Side-chain swaps in an antibody against a UPF0033 domain-containing protein

Target, a bacterial UPF0033 domain-containing protein: MDSSLDARGLLCPMPVVRARQAMQDLDAGDVLEILATDRGSVTDIPAWCESQEHQLLHWEEQDGVFRYYVRKGS

Starting antibody Fv: VH: QVQLVQSGAEVKKPGASVKVSCKAFGYTFTSYYIHWVRQAPGQGLEWVGWINPKNGITNYAQKFQGRVTMTRDTSISTAYMELSRLRSDDTAVYYCARYEKELVKFDIWGQGTMVTVSS VL: DIQMTQSPSSVSASVGDRVTIACRASESVEIYLNWYQQRPGKAPQLLIYAADNLESGVPSRFSGSGSGTDFTLTINSLQPEDFATYYCQQVFAKPVTFGGGTKLEIK

Predicted structure:
């Protein structure tokens, strides 16, 4: 994990908006951790990864917090 | 023309449930979230929650968790909000609104459904 | 919850006047602040989204400004049809919250 983004409490589509901004500071192959609580993120983050050719390595949910690990594509 | 058309006014007794419908016209129903917002007589606006019609995922304001259920029927482009265990302070006009997430705006509103809860 | 405070709660003005309505958020909502007009007995109508973007079909006498916690709606050259209540709305964080409204009365 090369960077962490805390998007907890934010509404769709803010987790993706913030993740896109955070990726601008990363290099291809770097891993971004994203924290969210908006249930829409379960749909939005995977769709965003596919559209940007990022790799969703893993995600999990614990106590209402969604945690995504995304590797930046080229 | 793009519009949301809601079901008619309801009068309910305390303890009952109400289900309000919101039918979409003129756009791809599954491409936009539907938010529900209510307004008590003479009062401001209060958010109830949203539904993503594409997959049925919902997100409710904590105040309504356990009493509200939002559903949809994509075959007739209709969203529903059901509120249970009604009490007099649930008396309000209930609006559905289309949420355009790329621009982060509620651009189209239904005409509103008056729900009156009285004993 | 992010509290949205509008001021003034009501204003009386004449046709042709410039009116300014303020909205303050209890914590930053960045630019994710919308403005609505609501006529009596009608649904709210979107005027401004993302703080300063005019919604299609809204007259150019309406404008918005601000970011973070402080936002303003301005109506230049007030018209008789602008008699309504105005609401700000943050759509940044759950729950979505609205200001208490500003009732605009035409003298």
């Amino acid at each position: 994990m090369d960077s962490s983004l805390d998007a907890r409490g934010l509404l769709c589509p803010m987790p993706v908006v913030r993740a896109r901004q955070a990726m601008q500071d990363l290099d291809a192959g770097d891993v971004l951790e994203i924290l969210a609580t908006d249930r829409g993120s379960v749909t939005d983050i995977p769709a965003w990864c596919e559209s940007q050719e990022h790799q969703l390595l893993h995600w999990e949910e614990q106590d209402g917090v969604f945690r995504y690990y995304v590797r930046k594509g080229s | 023309q793009v519009q949301l058309v809601q079901s008619g006014a309801e009068v309910k007794k305390p303890g009952a449930s109400v289900k309000v419908s919101c039918k979409a016209f003129g756009y791809t129903f599954t491409s936009y979230y539907i938010h529900w917002v209510r307004q008590a007589p003479g009062q401001g606006l209060e958010w109830v929650g949203w539904i993503n019609p594409k997959n049925g995922i919902t997100n409710y304001a904590q105040k309504f968790q356990g009493r509200v259920t939002m559903t949809r029927d994509t075959s007739i482009s209709t969203a529903y909000m059901e509120l249970s265990r009604l009490r007099s302070d649930d008396t309000a006009v209930y609006y559905c609104a289309r949420y355009e997430k790329e621009l982060v705006k509620f651009d189209i509103w239904g005409q509103g459904t008056m729900v009156t809860v009285s004993s | 919850d992010i509290q949205m405070t509008q001021s003034p709660s009501s204003v009386s003005a004449s046709v042709g006047d410039r009116v300014t309505i303020a909205c303050r958020a209890s914590e930053s909502v960045e630019i994710y602040l919308n403005w609505y007009q609501q006529r009596p007995g009608k649904a709210p109508q979107l005027l401004i989204y993302a703080a300063d973007n005019l919604e299609s079909g809204v007259p150019s006498r309406f404008s918005g400004s601000g970011s973070g916690t402080d936002f303003t709606l301005t109506i230049n050259s007030l018209q008789p049809e602008d008699f309504a209540t105005y609401y700000c709305q943050q759509v940044f964080a759950k729950p979505v919250t609205f200001g208490g409204g500003t009732k605009l009365e035409i003298k």

Every structure and outcome here reflects a computed view of the interface, not a laboratory measurement.

1. The first trial swapped H:Lys101 to His (H: and L: mark the antibody's heavy and light chains, each numbered sequentially; target residues have no prefix). The CDR-H3 lysine had rested against Cys12 and Pro13 and formed a salt bridge with Asp44. The swap was predicted to reduce affinity. No reliable pose emerged, but mostly uncharged histidine may have compensated poorly for the lost positive charge.

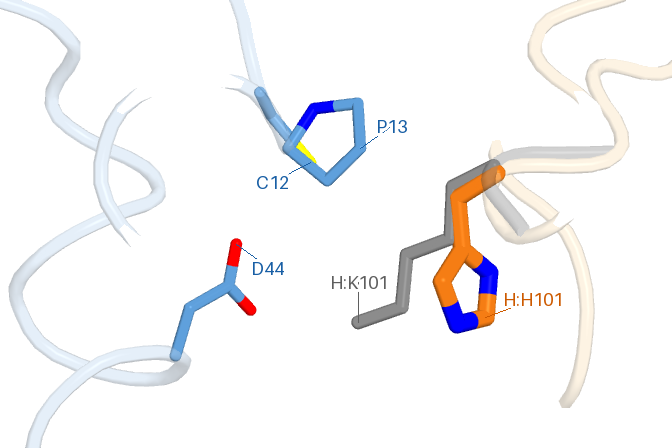
H:Lys101 to His, overlaid on the earlier pose, with the old side chain gray, the new one orange and target Cys12, Pro13 and Asp44 blue. The close-ups each come from a single predicted structure, whose polar contacts are dashed; the text goes by what most predictions agree on, which may be fewer bonds.

2. Again in the starting design, H:Lys101 to Leu replaced the same partner of Asp44. Here the swap sharply lowered predicted binding. The complex could not be placed with confidence, but leucine offers a carboxylate neither charge nor hydrogen bonding, a likely cause.

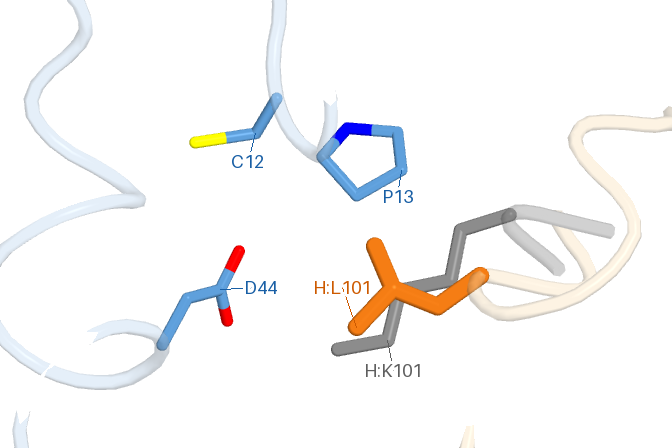
H:Lys101 to Leu, beside Cys12, Pro13 and Asp44.

3. In CDR-L3, L:Phe92 to Asp came with L:Lys94 to Ile. The phenylalanine had touched Leu10 and Met14, and the lysine Leu11; their backbones hydrogen-bonded to Leu11 and Gly9, respectively. Introduced together, the swaps produced a gain in predicted binding, and the variant became the current lead. The backbone bonds survived, L:Asp92 formed a salt bridge with Arg18, and L:Ile94 lay against Leu11 and Asp38. Elsewhere, H:Trp50 met Asp38 and L:Glu30 settled against Arg18, while CDR-H3 lost some contact with Cys12 and Pro13. The new charge pair plausibly helped, though neither swap was tested alone.

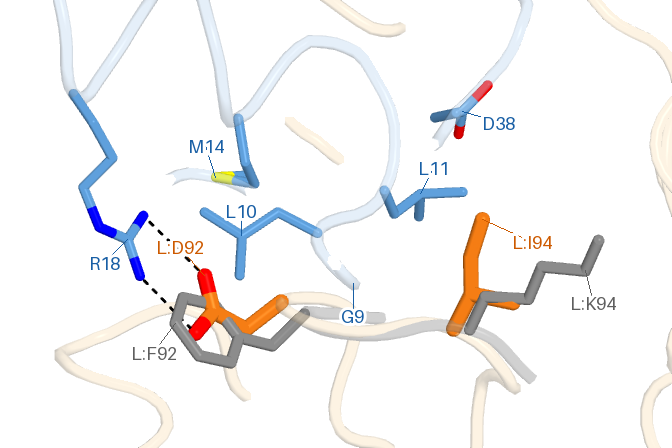
L:Phe92 to Asp and L:Lys94 to Ile, with Gly9, Leu10, Leu11, Met14, Arg18 and Asp38.

4. H:Asn52 to Leu in CDR-H2 and H:Glu100 to Asp in CDR-H3 altered residues with no lasting target contact. Predicted recognition was about equal to that of the current lead, which was kept. Neither replacement engaged the target, which probably explains the indifference.

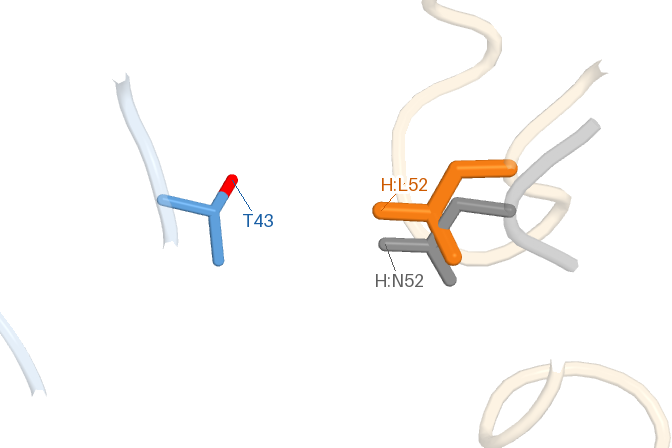
H:Asn52 to Leu, shown with Thr43.

5. This trial combined H:Thr58 to Val in CDR-H2 with L:Tyr32 to Lys in CDR-L1. The threonine's backbone had hydrogen-bonded to Arg39, and the tyrosine had leaned on Met14. All told, the variant was predicted to bind far more weakly. Its pose was uncertain. Trading an aromatic ring for a positive charge near Met14 and Arg18 may have hurt, but the valine could share the blame.

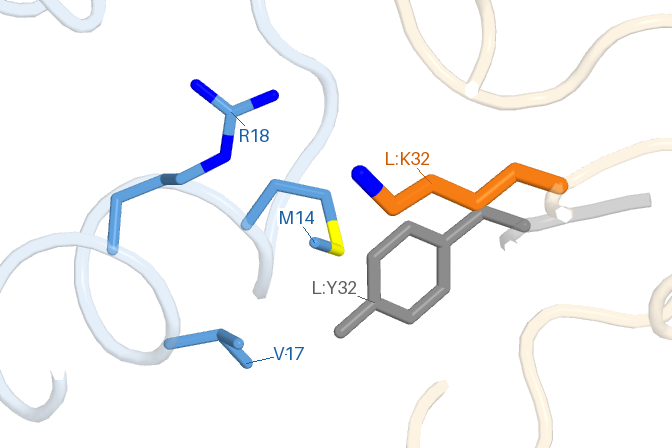
L:Tyr32 to Lys, beside Met14, Val17 and Arg18.

6. L:Tyr32 to Trp enlarged the ring that lay on Met14. In the modelled complex, this was an affinity-enhancing change, and it joined the current lead. Tryptophan touched Val17 as well as Met14, and H:Val104 regained contact with Pro13. The broader ring probably covered the nonpolar face of this target helix more fully.

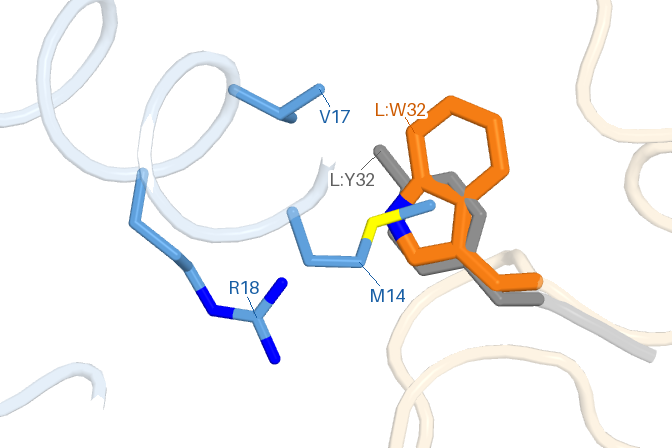
L:Tyr32 to Trp, beside Met14, Val17 and Arg18.

7. H:Lys101 to Glu was paired with L:Val96 to Leu in CDR-L3. The lysine had contacted Pro13 and Asp44, while the valine only grazed Leu11. Here the swaps lowered predicted binding. L:Leu96 sat more firmly on Leu11 and H:Glu101 touched Cys12 and Pro13, but the H:Thr58 bond to Arg39 disappeared. The glutamate also lay close to Asp44, and their repulsion probably outweighed any improved packing.

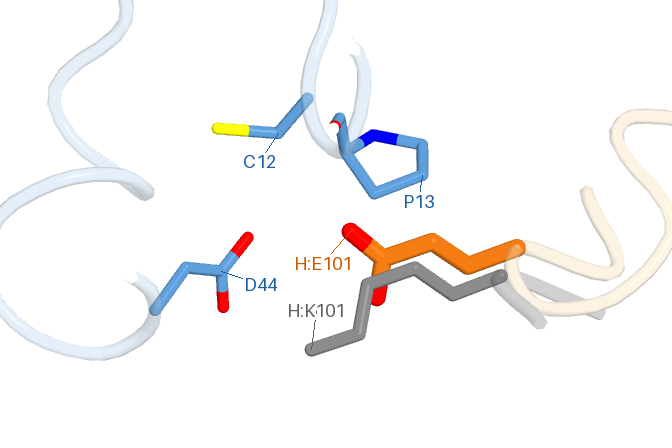
H:Lys101 to Glu, with Cys12, Pro13 and Asp44.

8. H:Lys101 to Ile and L:Asp92 to Met replaced the salt-bridge partners of Asp44 and Arg18, respectively. Introduced into the current lead, they produced a large loss in predicted binding. Isoleucine touched Cys12 and Pro13, methionine touched Leu10, and H:Asn55 bonded to Thr43, while L:Trp32 lost Val17. The added contacts apparently could not make up for the missing charge pairs.

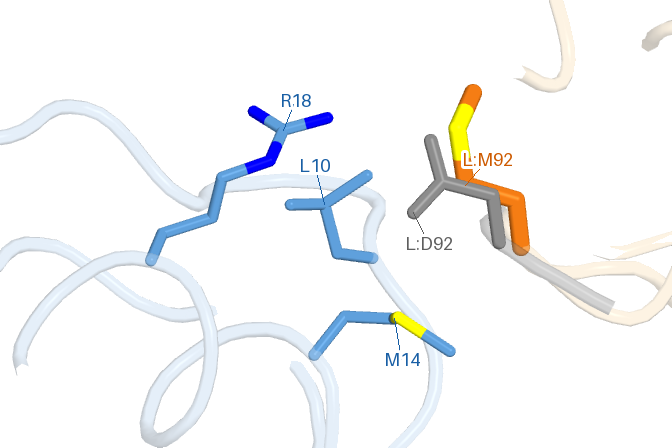
L:Asp92 to Met, with Leu10, Met14 and Arg18.

9. H:Glu102 to Tyr changed a CDR-H3 residue that had no persistent contact with the target. Predicted recognition was poorer than in the current lead. The tyrosine did not engage the target either, although H:Val104 lost touch with Pro13. An indirect effect on the loop is possible, but the contacts do not settle the cause.

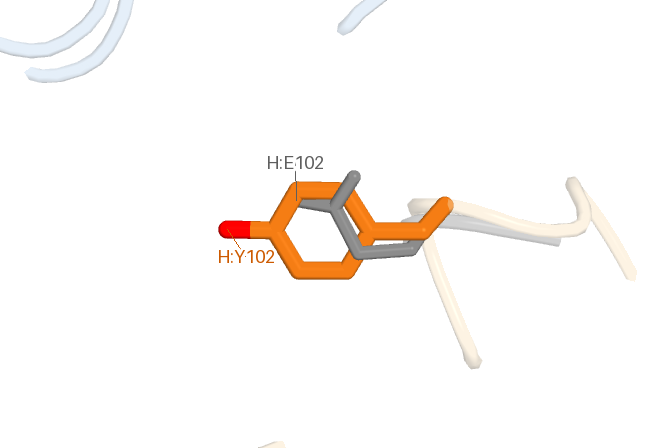
H:Glu102 to Tyr, with no target residue near enough to draw.

10. L:Trp32 to Tyr came with L:Asp92 to Leu. The tryptophan had covered Met14 and Val17, and the aspartate had paired with Arg18. Overall, the variant was expected to bind more weakly. Tyrosine reached only Met14, and leucine exchanged the salt bridge for contact with Leu10 and Met14. Undoing the swap from trial 6 probably contributed, leaving the leucine's share unclear.

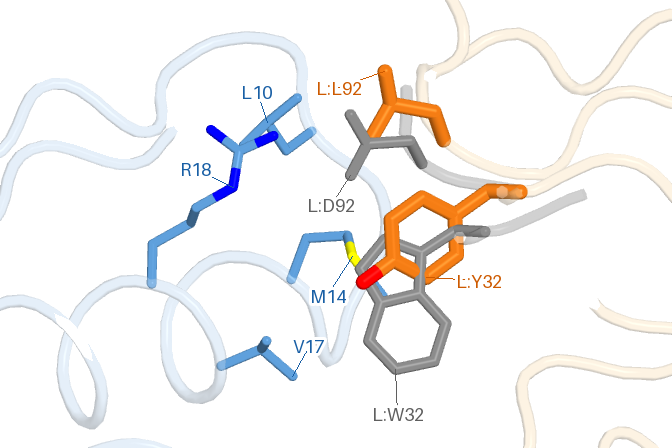
L:Asp92 to Leu and L:Trp32 to Tyr, with Leu10, Met14, Val17 and Arg18.

11. H:Trp50 to Phe altered a CDR-H2 ring resting on Asp38, while L:Asp92 to Tyr replaced the partner of Arg18. In the computed complex, this was an affinity-reducing change. Phenylalanine touched Leu11 and Asp38; tyrosine touched Leu10 and Met14 and hydrogen-bonded to Arg18. That neutral bond may have been a poor substitute for a salt bridge, though L:Trp32 also lost Val17 and neither swap was isolated.

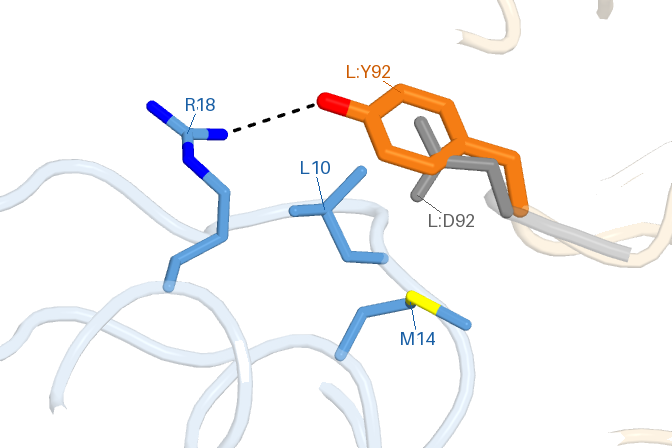
L:Asp92 to Tyr, beside Leu10, Met14 and Arg18.

12. H:Tyr33 to Arg in CDR-H1 accompanied L:Asp92 to Leu. The tyrosine had brushed Cys12 and Gly40, and the aspartate had bridged to Arg18. Here the swaps greatly lowered predicted binding. H:Arg33 formed a salt bridge with Asp38, but L:Leu92 gave up Arg18 for Leu10 and Met14. H:Thr58 also lost Arg39, and H:Lys101 lost Pro13. These losses seemingly outweighed the new bridge.

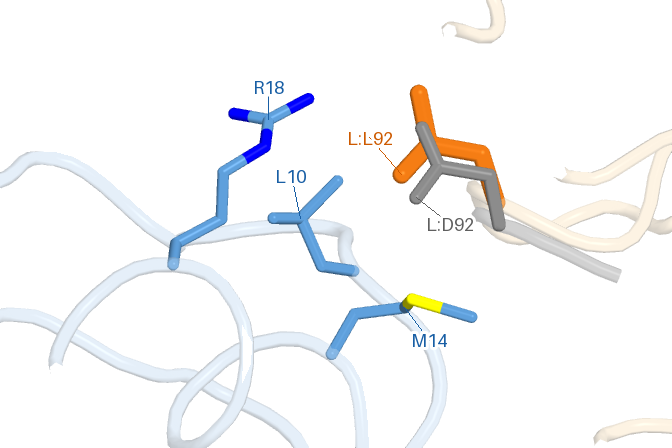
L:Asp92 to Leu, beside Leu10, Met14 and Arg18.

13. H:Ile57 to Asp in CDR-H2 came with L:Ala93 to Leu in CDR-L3. The isoleucine had lain against Arg39, while the alanine skimmed Gly9, Leu10 and Leu11. The pair produced no net change in predicted binding and was not carried forward. Aspartate touched Arg39 without forming a salt bridge, leucine settled on Gly9 and Leu10, and the H:Thr58 bond to Arg39 was lost. Small gains and losses may have cancelled.

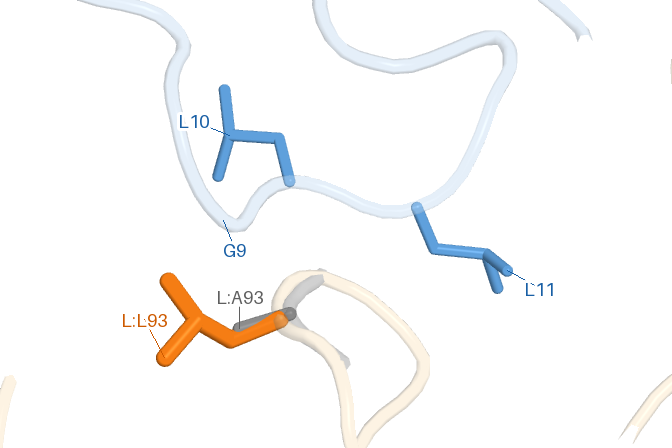
L:Ala93 to Leu, with Gly9, Leu10 and Leu11.

14. H:Lys101 to Met replaced the residue contacting Pro13 and Asp44, and L:Trp32 to Tyr the ring covering Met14 and Val17. Predicted recognition was far poorer than in the current lead. Methionine touched Cys12 and Pro13 but made no bond to Asp44, and tyrosine fell short of Val17. Both losses probably mattered, in line with trials 2 and 6.

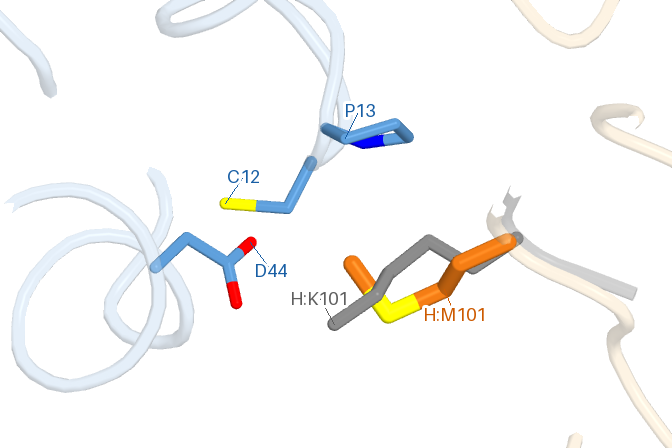
H:Lys101 to Met, with Cys12, Pro13 and Asp44.

15. H:His35 to Pro changed a CDR-H1 residue in only glancing contact with Leu11. All told, the variant was predicted to bind much more weakly. There was no dependable pose to inspect. Proline restricts the backbone and lacks an amide hydrogen, so it may have disturbed the structure supporting the binding loops.

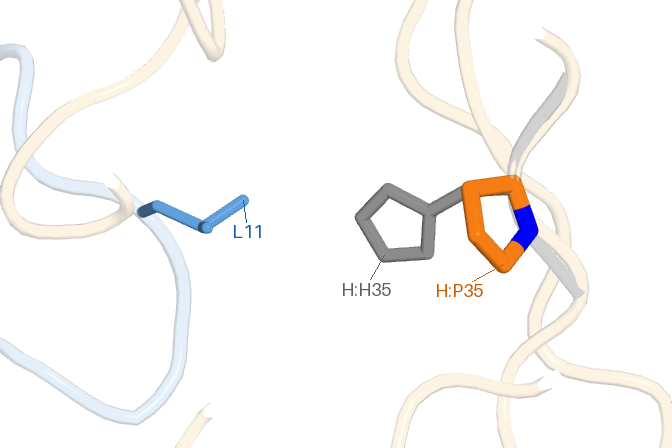
H:His35 to Pro, overlaid on the earlier pose, with Leu11.

16. H:Tyr33 to Arg was combined with H:Lys101 to His. The tyrosine had lightly touched Cys12 and Gly40, while the lysine had rested on Pro13 and bridged to Asp44. The pair was predicted to enhance affinity and entered the current lead. H:Arg33 formed a salt bridge with Asp38, and H:His101 lay against Cys12 and Pro13 while hydrogen-bonding to Asp44, although H:Thr58 lost Arg39. Each swap had appeared in a losing variant (trials 1 and 12), so context evidently mattered. Perhaps arginine restored the positive charge facing these acidic residues while histidine kept Asp44 partnered, but the light chain also differed from both earlier trials.

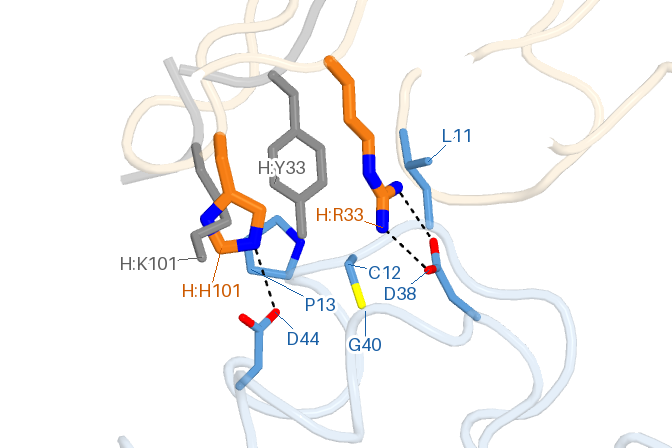
H:Lys101 to His and H:Tyr33 to Arg, with Leu11, Cys12, Pro13, Asp38, Gly40 and Asp44.

17. H:Val104 to Thr in CDR-H3 came with L:Asp92 to Leu. The valine had sat on Pro13 and Met14, and the aspartate had paired with Arg18. Here the swaps steeply lowered predicted binding. Threonine kept the valine's contacts, leucine traded its salt bridge for Leu10 and Met14, and L:Glu30 lost its packing against Arg18 and a hydrogen bond to Gln21. The lost polar contacts probably hurt, as may a hydroxyl placed against a nonpolar patch.

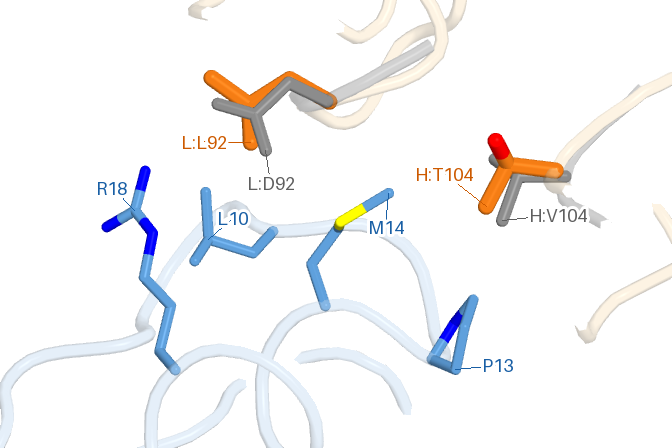
L:Asp92 to Leu and H:Val104 to Thr, with Leu10, Pro13, Met14 and Arg18.

The best design overall came from trial 16 and was predicted to bind far better than the start. It carried H:Tyr33 to Arg, H:Lys101 to His, L:Tyr32 to Trp, L:Phe92 to Asp and L:Lys94 to Ile.

Final sequence: VH: QVQLVQSGAEVKKPGASVKVSCKAFGYTFTSYRIHWVRQAPGQGLEWVGWINPKNGITNYAQKFQGRVTMTRDTSISTAYMELSRLRSDDTAVYYCARYEHELVKFDIWGQGTMVTVSS VL: DIQMTQSPSSVSASVGDRVTIACRASESVEIWLNWYQQRPGKAPQLLIYAADNLESGVPSRFSGSGSGTDFTLTINSLQPEDFATYYCQQVDAIPVTFGGGTKLEIK

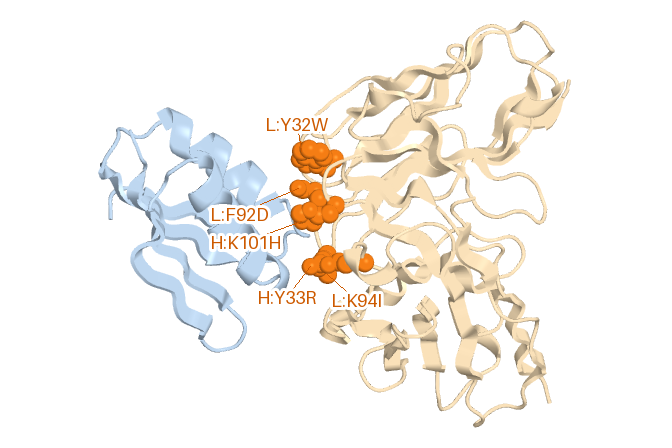
The whole final complex, with the target pale blue, the antibody pale orange and side chains that differ from the start as orange spheres.

For this target, the predictions favor nonpolar contact along Leu11, Pro13, Met14 and Val17, flanked by partners for the charged residues. The nonpolar contact comes from a broad aromatic ring, L:Trp32, along with H:Val104, H:Tyr99 and L:Ile94, backed by hydrogen bonds to the backbone of Gly9, Leu11 and Cys12. Arg18 is best met by the acidic L:Asp92 and L:Glu30. Asp38 and Asp44 are best met by H:Arg33 and H:His101 together, a positive charge and a hydrogen-bonding ring, with H:Ile57 resting on Arg39.

The predictions disfavor aliphatic or acidic side chains at H:101, proline at H:35 and tyrosine at H:102. Every variant that gave up L:Asp92 also fared worse, though always alongside another swap, which suggests that extra packing here is a poor trade for a charge pair.